Researcher: The target is the addiction module toxin RelE from Pseudomonadota: MAFVIRYYSVDVQSGIASLPASLIARYIALTERMIDYGPNLGAPHTKALGDGLFELRLKSADGIARVFFALQAGQIIVMLHSLVKKNQKTPPRDLRLAVSRLQEIRRAPR

The starting nanobody, numbered sequentially, is: EVQLVESGGGLVQAGGSLRLSCVASGITLEGNRVAWYRQPPGNERDWVATIFFENTAYADSVKGRFTVSRDNAKNTLYLQMNSLEPEDTATYYCWDNYNRIWGQGTLVTVSS

A model of the two together, with the target as the first chain:
Amino acid sequence: MAFVIRYYSVDVQSGIASLPASLIARYIALTERMIDYGPNLGAPHTKALGDGLFELRLKSADGIARVFFALQAGQIIVMLHSLVKKNQKTPPRDLRLAVSRLQEIRRAPR
Amino acid sequence: EVQLVESGGGLVQAGGSLRLSCVASGITLEGNRVAWYRQPPGNERDWVATIFFENTAYADSVKGRFTVSRDNAKNTLYLQMNSLEPEDTATYYCWDNYNRIWGQGTLVTVSS
């Protein structure tokens, strides 16, 4: 059974859909691989951040973006937060937001 | 009843064009992540194209030749296929990721 993509909120979904054109195209292509073969695409595409948090890494002509996600039972990938990177490192605020949302969905699993 | 129904397949000569349709009932396609897949004879199902809101992405083998689109008023997904090649011969399926629903498929045969 193929994986399904869900979103923490409509704002997360809209944020991903609003990524620059070549980055959203990369997101779609990589997430098609996740749907078919599972969410662990390995370096350089995905990275485990610990405690069940993962990062999808997007790179294209329009720059660099990150999409944080987690796994739920029933082959569900939940997108938690996205950002376009302006600096080399992910701002701590964005990482903390993703961690907070992960903890939240764990307290009310679906 | 929730259904995806493909149509528009047929026999076409290499270099030709076809337009496939996938009509949804029981669900709304607008905003959903919807895709075209294809299964060549004797092979596994391969990703072709995806639309997510107004954003599209394509498999390398079809880039520049195929265009995916959606008419929200008609609740229909389209695949415009140009410059068809014999290796495009397959049964084409539409796929709604959120609902985990496949259509029944429509056969495209490209003759040389």

Modeller: All structures and binding outcomes here are computed, and none has experimental support.

Researcher: The first variant combines T50Q and R100K. The binder's T50 in CDR2 contacts target I28 and hydrogen-bonds to E32. Its R100 in CDR3 rests on target V4 and bonds to the backbone of G74 and Q75. How does the interaction change?

Modeller: It is predicted to be greatly diminished, with no reliable placement of the binder. Lysine keeps the charge but may not reproduce arginine's hydrogen bonds, and glutamine may be too long.

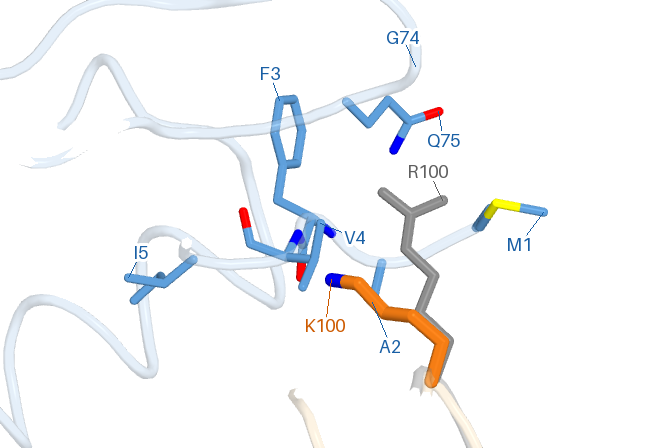
R100K overlaid on the earlier pose near target V4, G74 and Q75, with the old side chain gray, the new orange and target residues blue. Dashes in these pictures mark polar contacts in a single prediction; the text goes by what most predictions agree on, which may be fewer bonds.

Researcher: What is your verdict on R33F with F52Y? The binder's R33 in CDR1 forms a salt bridge with target E32, bonds to T31 and the I28 backbone, and contacts I5, I28 and I35. Its F52 in CDR2 lies against target Y7, Q13, A17, I24 and Y27.

Modeller: Very unfavourable; predicted binding collapses and the pose is uncertain. Phenylalanine cannot make arginine's polar bonds, though either change could be responsible.

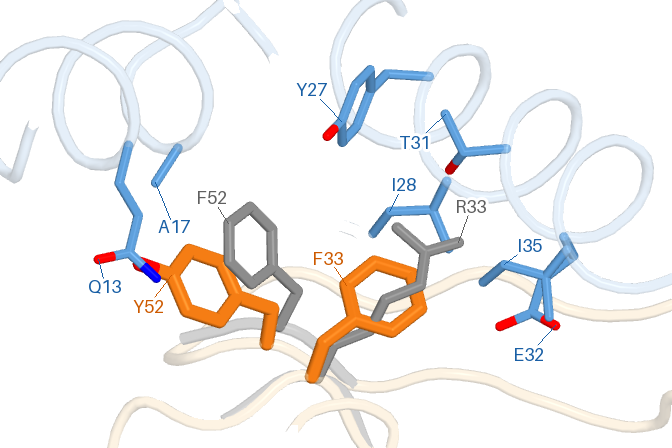
R33F and F52Y overlaid on the earlier pose near target Y27, I28 and E32.

Researcher: Would Y98F with R100V raise or lower binding? The binder's Y98 in CDR3 leans on target R6 and bonds to it through its own backbone, while R100 reaches the target's G74–Q75 loop.

Modeller: Lower it, the prediction says. F98 preserves both interactions with target R6. V100 still touches target V4 but cannot bond to the loop, which is a plausible cause.

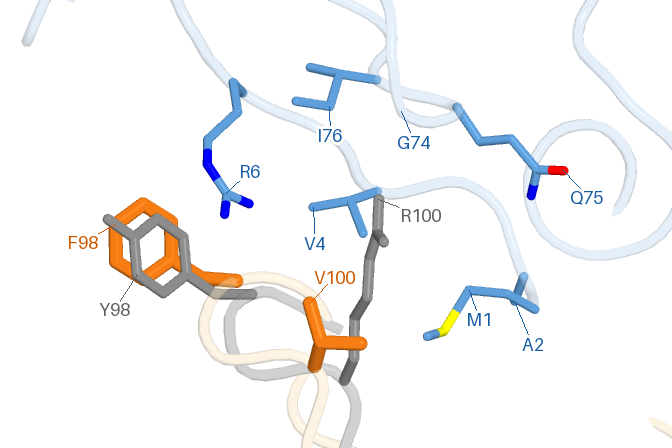
Y98F and R100V near target V4, R6, G74 and Q75.

Researcher: How do R33K and Y98E affect affinity? They replace the binder's partners for target E32 and R6.

Modeller: Predicted affinity decreases. K33 keeps target T31 and E32 but loses the isoleucine contacts, and E98 leaves target R6 for a hydrogen bond to Q13. Suitable charges apparently cannot make up for lost packing.

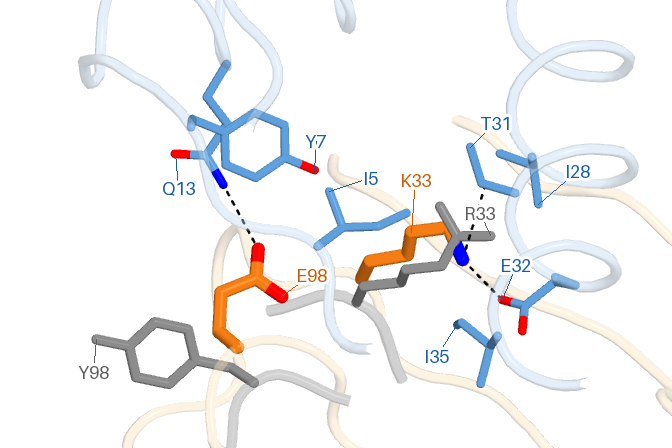
R33K and Y98E near target Q13, T31 and E32.

Researcher: What does F52L alone do to the interaction? It removes the binder's ring from the patch around target Y7, A17 and Y27.

Modeller: The modelled interaction is about the same, so the template stays. L52 contacts only target Y27 and I28. Being hydrophobic may be enough to compensate for its shorter reach.

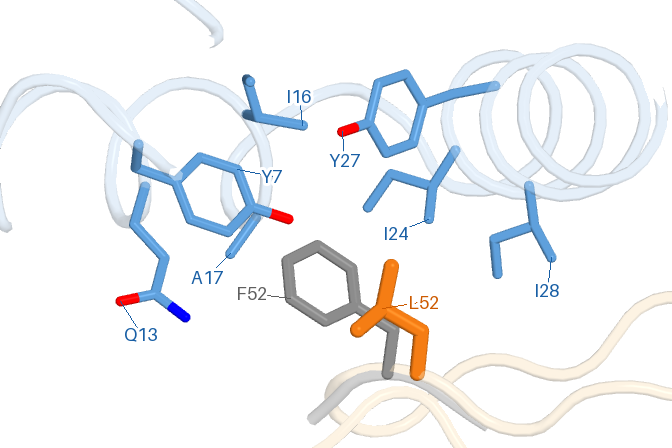
F52L near target Y7, Y27 and I28.

Researcher: How do you judge A35P, N97V and Y98V? The binder's A35 in CDR1 grazes target E32, and Y98 meets R6. Its N97 in CDR3 contacts target V4 and bonds to the backbone of F3 and I5.

Modeller: Very unfavourable; predicted binding drops and no dependable pose emerges. Valine lacks asparagine's hydrogen-bonding amide, and proline could distort the binder's strand, but their effects cannot be separated.

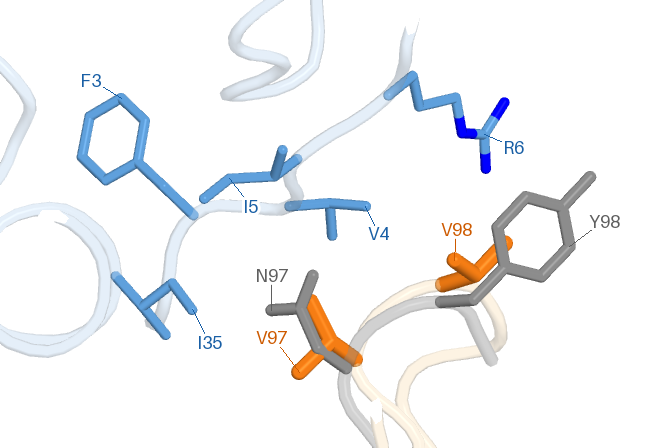
N97V and Y98V near target F3, I5 and R6.

Researcher: Would A57V with Y98F move binding up or down? The binder's A57 in CDR2 touches target I28, and Y98 lies against R6.

Modeller: Up, by the prediction, and this becomes the template. V57 spreads over target A25, I28 and A29, while F98 keeps its hold on R6. Fuller coverage of that hydrophobic helix face probably helps, though neither change is tested alone.

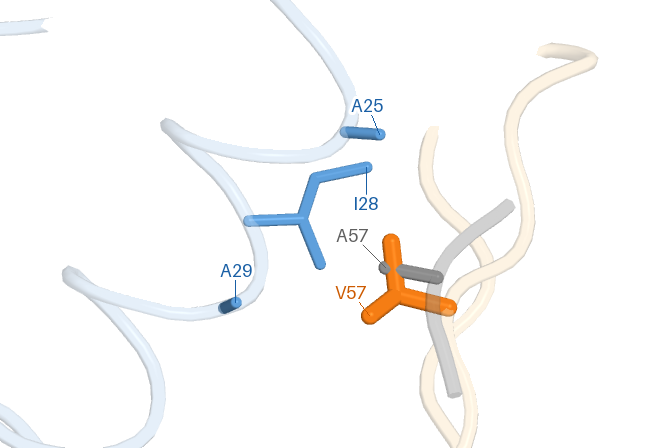
A57V near target A25, I28 and A29.

Researcher: How does R100F affect affinity? The binder's arginine contacts target V4 and the backbone of G74 and Q75.

Modeller: Computed affinity decreases sharply. F100 lies against target A2 and V4 but makes no bonds to the loop. As with valine, a nonpolar side chain seems a poor substitute for a hydrogen-bond donor.

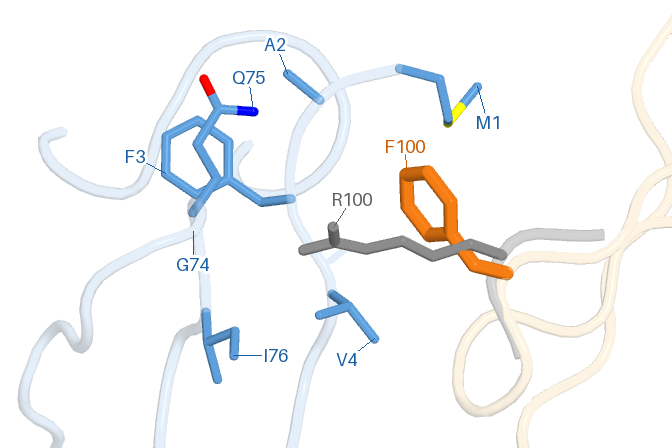
R100F near target A2, V4, G74 and Q75.

Researcher: How do F53M, N97W and R100N alter the interaction? The binder's F53 in CDR2 covers target Q13 and A17, while N97 and R100 both bond to target backbone.

Modeller: It is predicted to be much diminished, without a credible pose. Tryptophan may crowd the target's first strand, and asparagine may be too short to reach the loop.

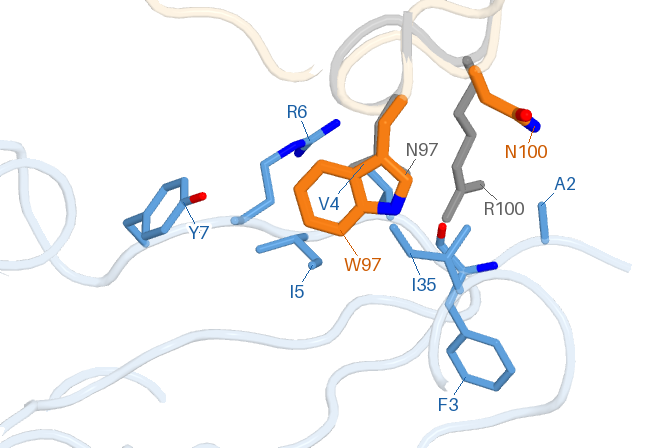
N97W and R100N overlaid on the earlier pose near target F3, V4 and I5.

Researcher: What is the verdict on T50L, F52L and R100I? The binder's T50 bonds to target E32 and R100 to the loop, while F52 now also touches target I28.

Modeller: Strongly unfavourable; predicted binding falls and the placement is unresolved. F52L alone is tolerated in the starting design, so I suspect the loss of polar groups at the other positions.

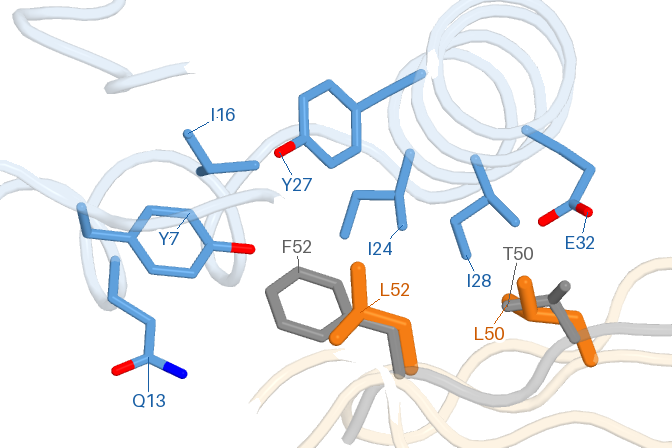
T50L and F52L near target Y27, I28 and E32.

Researcher: Would F52W, V57A and F98R raise or lower binding? In the binder, F52 fills the patch by target Y27, V57 covers A25, I28 and A29, and F98 meets R6.

Modeller: They are expected to lower it greatly, leaving no trustworthy pose. Arginine could repel target R6 and alanine offers less surface, but the combination says little about each change.

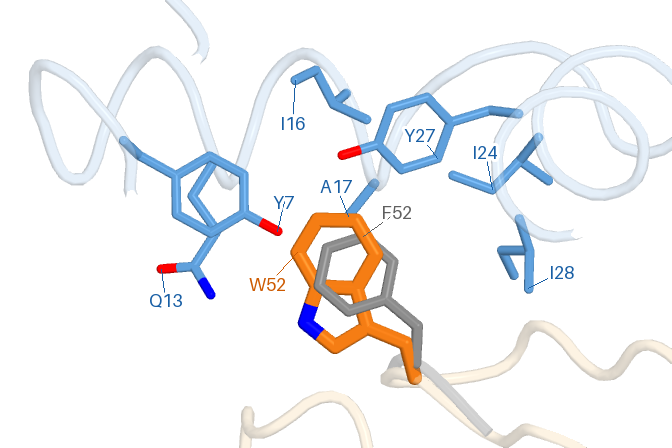
F52W overlaid on the earlier pose near target Y7, I16 and Y27.

Researcher: What is the effect on affinity of F53M alone, where the binder's ring covers target Q13 and A17?

Modeller: Predicted affinity decreases. M53 touches the same residues, so its contacts do not explain the drop, although the binder's R33 and V57 lose some packing. A flat, rigid ring may fit better.

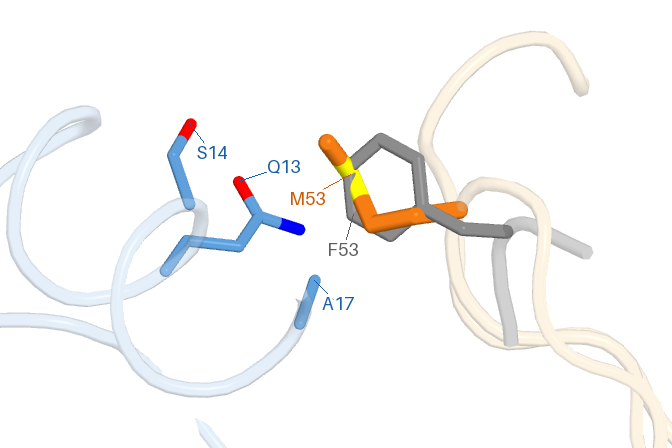
F53M near target Q13, S14 and A17.

Researcher: How does N97L change the interaction? The binder's asparagine bonds to the backbone of target F3 and I5.

Modeller: It is greatly diminished in the prediction, and the binder finds no convincing position. Leucine is similar in size but nonpolar, which suggests the amide's bonds to the target strand anchor the complex.

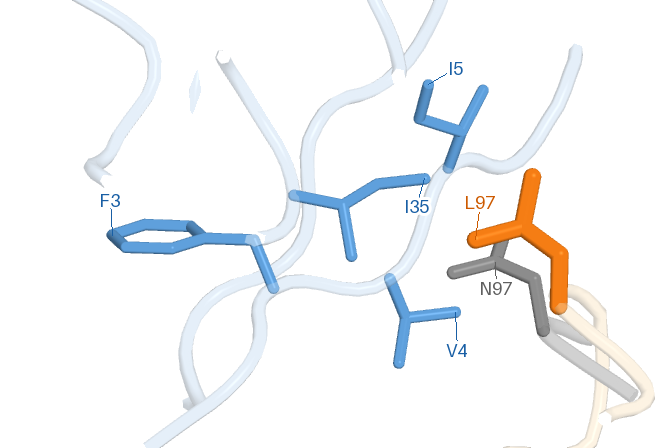
N97L near target F3, V4 and I5.

Researcher: What about R33G, F53Y and N55M? The binder's R33 engages target T31 and E32, F53 covers Q13 and A17, and N55 in CDR2 touches I24.

Modeller: Very unfavourable; modelled binding falls away, with no reliable pose. Glycine removes a salt bridge and its surrounding packing, a likely cost, though the other changes may contribute.

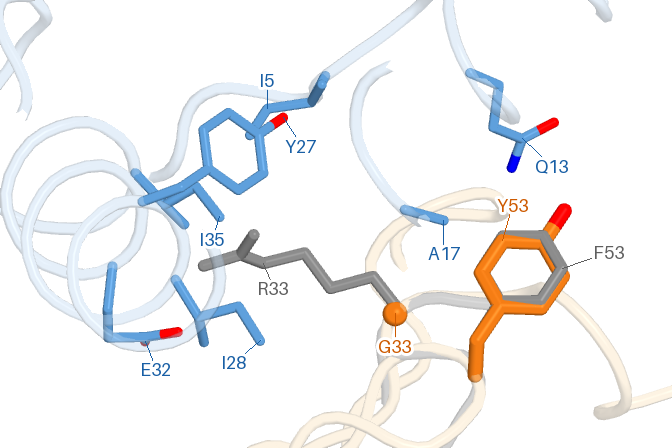
R33G and F53Y overlaid on the earlier pose near target Q13, A17 and E32.

Researcher: Would F52Y alone raise or lower binding? The binder's phenylalanine contacts target Y7, Q13, A17, I24, Y27 and I28.

Modeller: Lower it, according to the prediction. Y52 hydrogen-bonds to target Y7 and Q13, but retains packing only with I28. The hydroxyl's bonds apparently do not repay the cost of placing it in a largely hydrophobic patch.

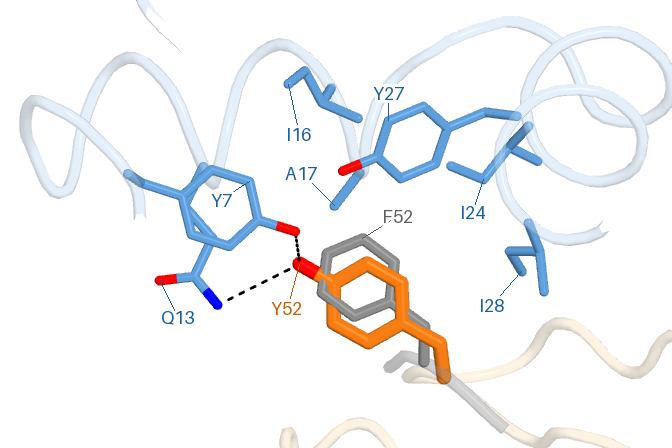
F52Y near target Y7, Q13 and I28.

Researcher: And how does F52W alone affect affinity, replacing the same ring on the same patch?

Modeller: Predicted affinity increases, making this the template. W52 keeps target Y7, Q13, A17, Y27 and I28, and trades I24 for I16. The larger, mostly nonpolar ring probably fills the space between the helices better. The earlier loss with tryptophan therefore seems to stem from the changes accompanying it.

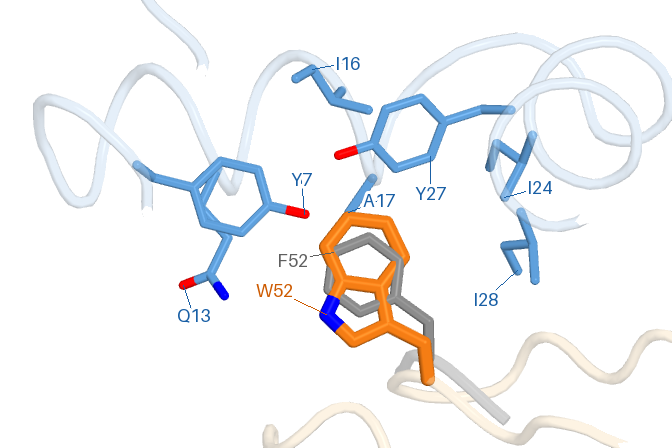
F52W near target Y7, I16, Y27 and I28.

Researcher: What does F53L do to the interaction, where the binder's phenylalanine lies on target Q13 and A17?

Modeller: The computed interaction is diminished. L53 only brushes those residues. Together with methionine, this suggests the spot needs a broad ring as well as hydrophobicity.

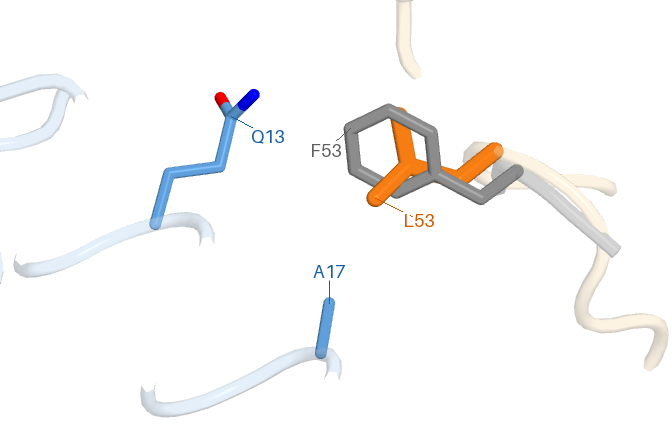
F53L near target Q13 and A17.

Researcher: What is your verdict on R33Q with V57A? The binder's R33 pairs with target E32, bonds to T31 and the I28 backbone, and contacts I35. Its V57 covers target A25, I28 and A29.

Modeller: Unfavourable; predicted binding goes down. Q33 hydrogen-bonds to target T31 and E32 but gives up the salt bridge and I35, while A57 loses A29. Either loss could matter.

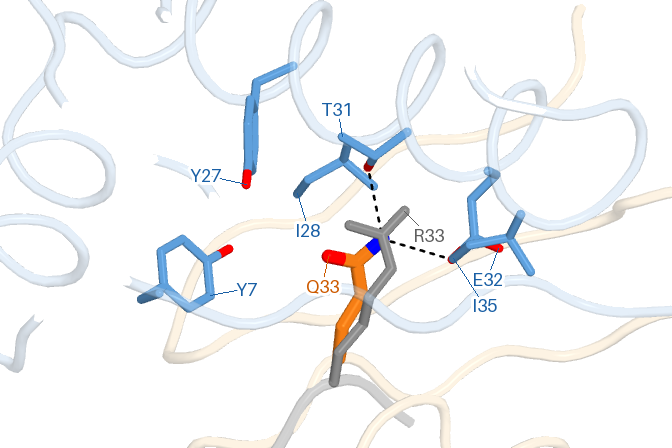
R33Q near target T31, E32 and I35.

Researcher: Would G31S, A35R and N55H raise or lower binding? In the binder's CDR1, G31 skims target Q13 and A35 has no stable contact. Its N55 touches target I24.

Modeller: They are expected to raise it, and all are carried forward. S31 bonds through its backbone to target Q13, and H55 contacts I24 and I28. R35 forms salt bridges with target E32 and D36 and bonds to the E32 backbone. Matching that acidic pair is an appealing explanation, but no change is isolated.

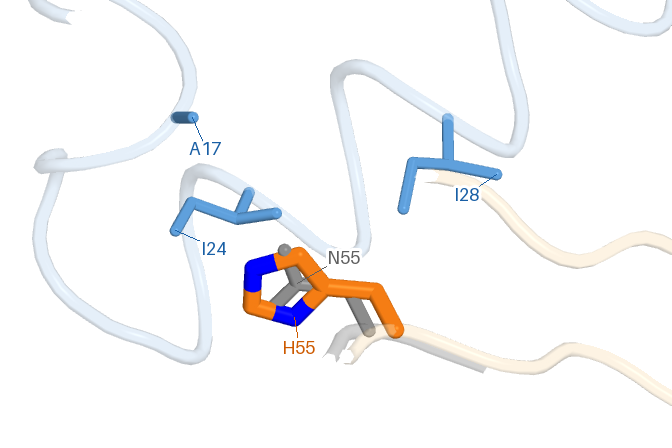
N55H near target A17, I24 and I28.

Researcher: Which design is best overall?

Modeller: That last variant, with G31S, A35R, F52W, N55H, A57V and Y98F. It has a confident modelled interface and is predicted to bind far better than the start.

Its sequence is: EVQLVESGGGLVQAGGSLRLSCVASGITLESNRVRWYRQPPGNERDWVATIWFEHTVYADSVKGRFTVSRDNAKNTLYLQMNSLEPEDTATYYCWDNFNRIWGQGTLVTVSS

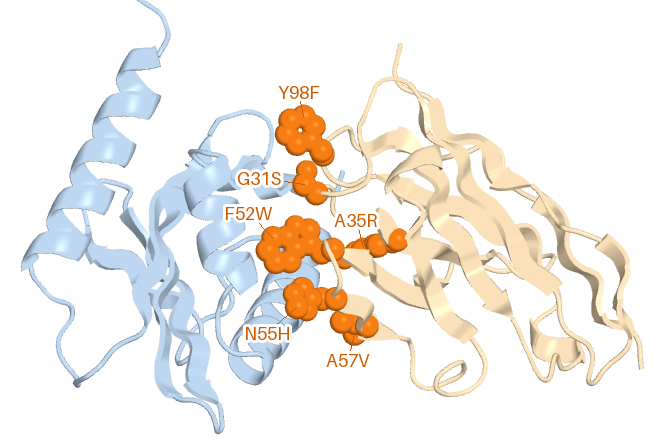
The final complex, with the target pale blue, the binder pale orange and side chains that differ from the start as orange spheres.

Researcher: What does this target want from a binder?

Modeller: The predictions favour hydrogen bonds to the target's backbone, from binder N97 to target F3 and I5, and from binder R100 to the region around target A2 and G74. Nonpolar replacement of either is very costly.

On the target's helices, they favour large, mostly nonpolar rings: binder W52 among target Y7, I16, Y27 and I28, and binder F53 over target Q13 and A17. Avoid tyrosine at 52, and leucine or methionine at 53.

With less certainty, because these positions change only in combinations, they favour binder R33 and R35 facing target E32 and D36, with the small, polar T50 also bonding to E32. The same caution applies to binder V57 and H55 near target I28, and to an aromatic residue at 98 against target R6, where charged replacements appear only in variants predicted to be weaker.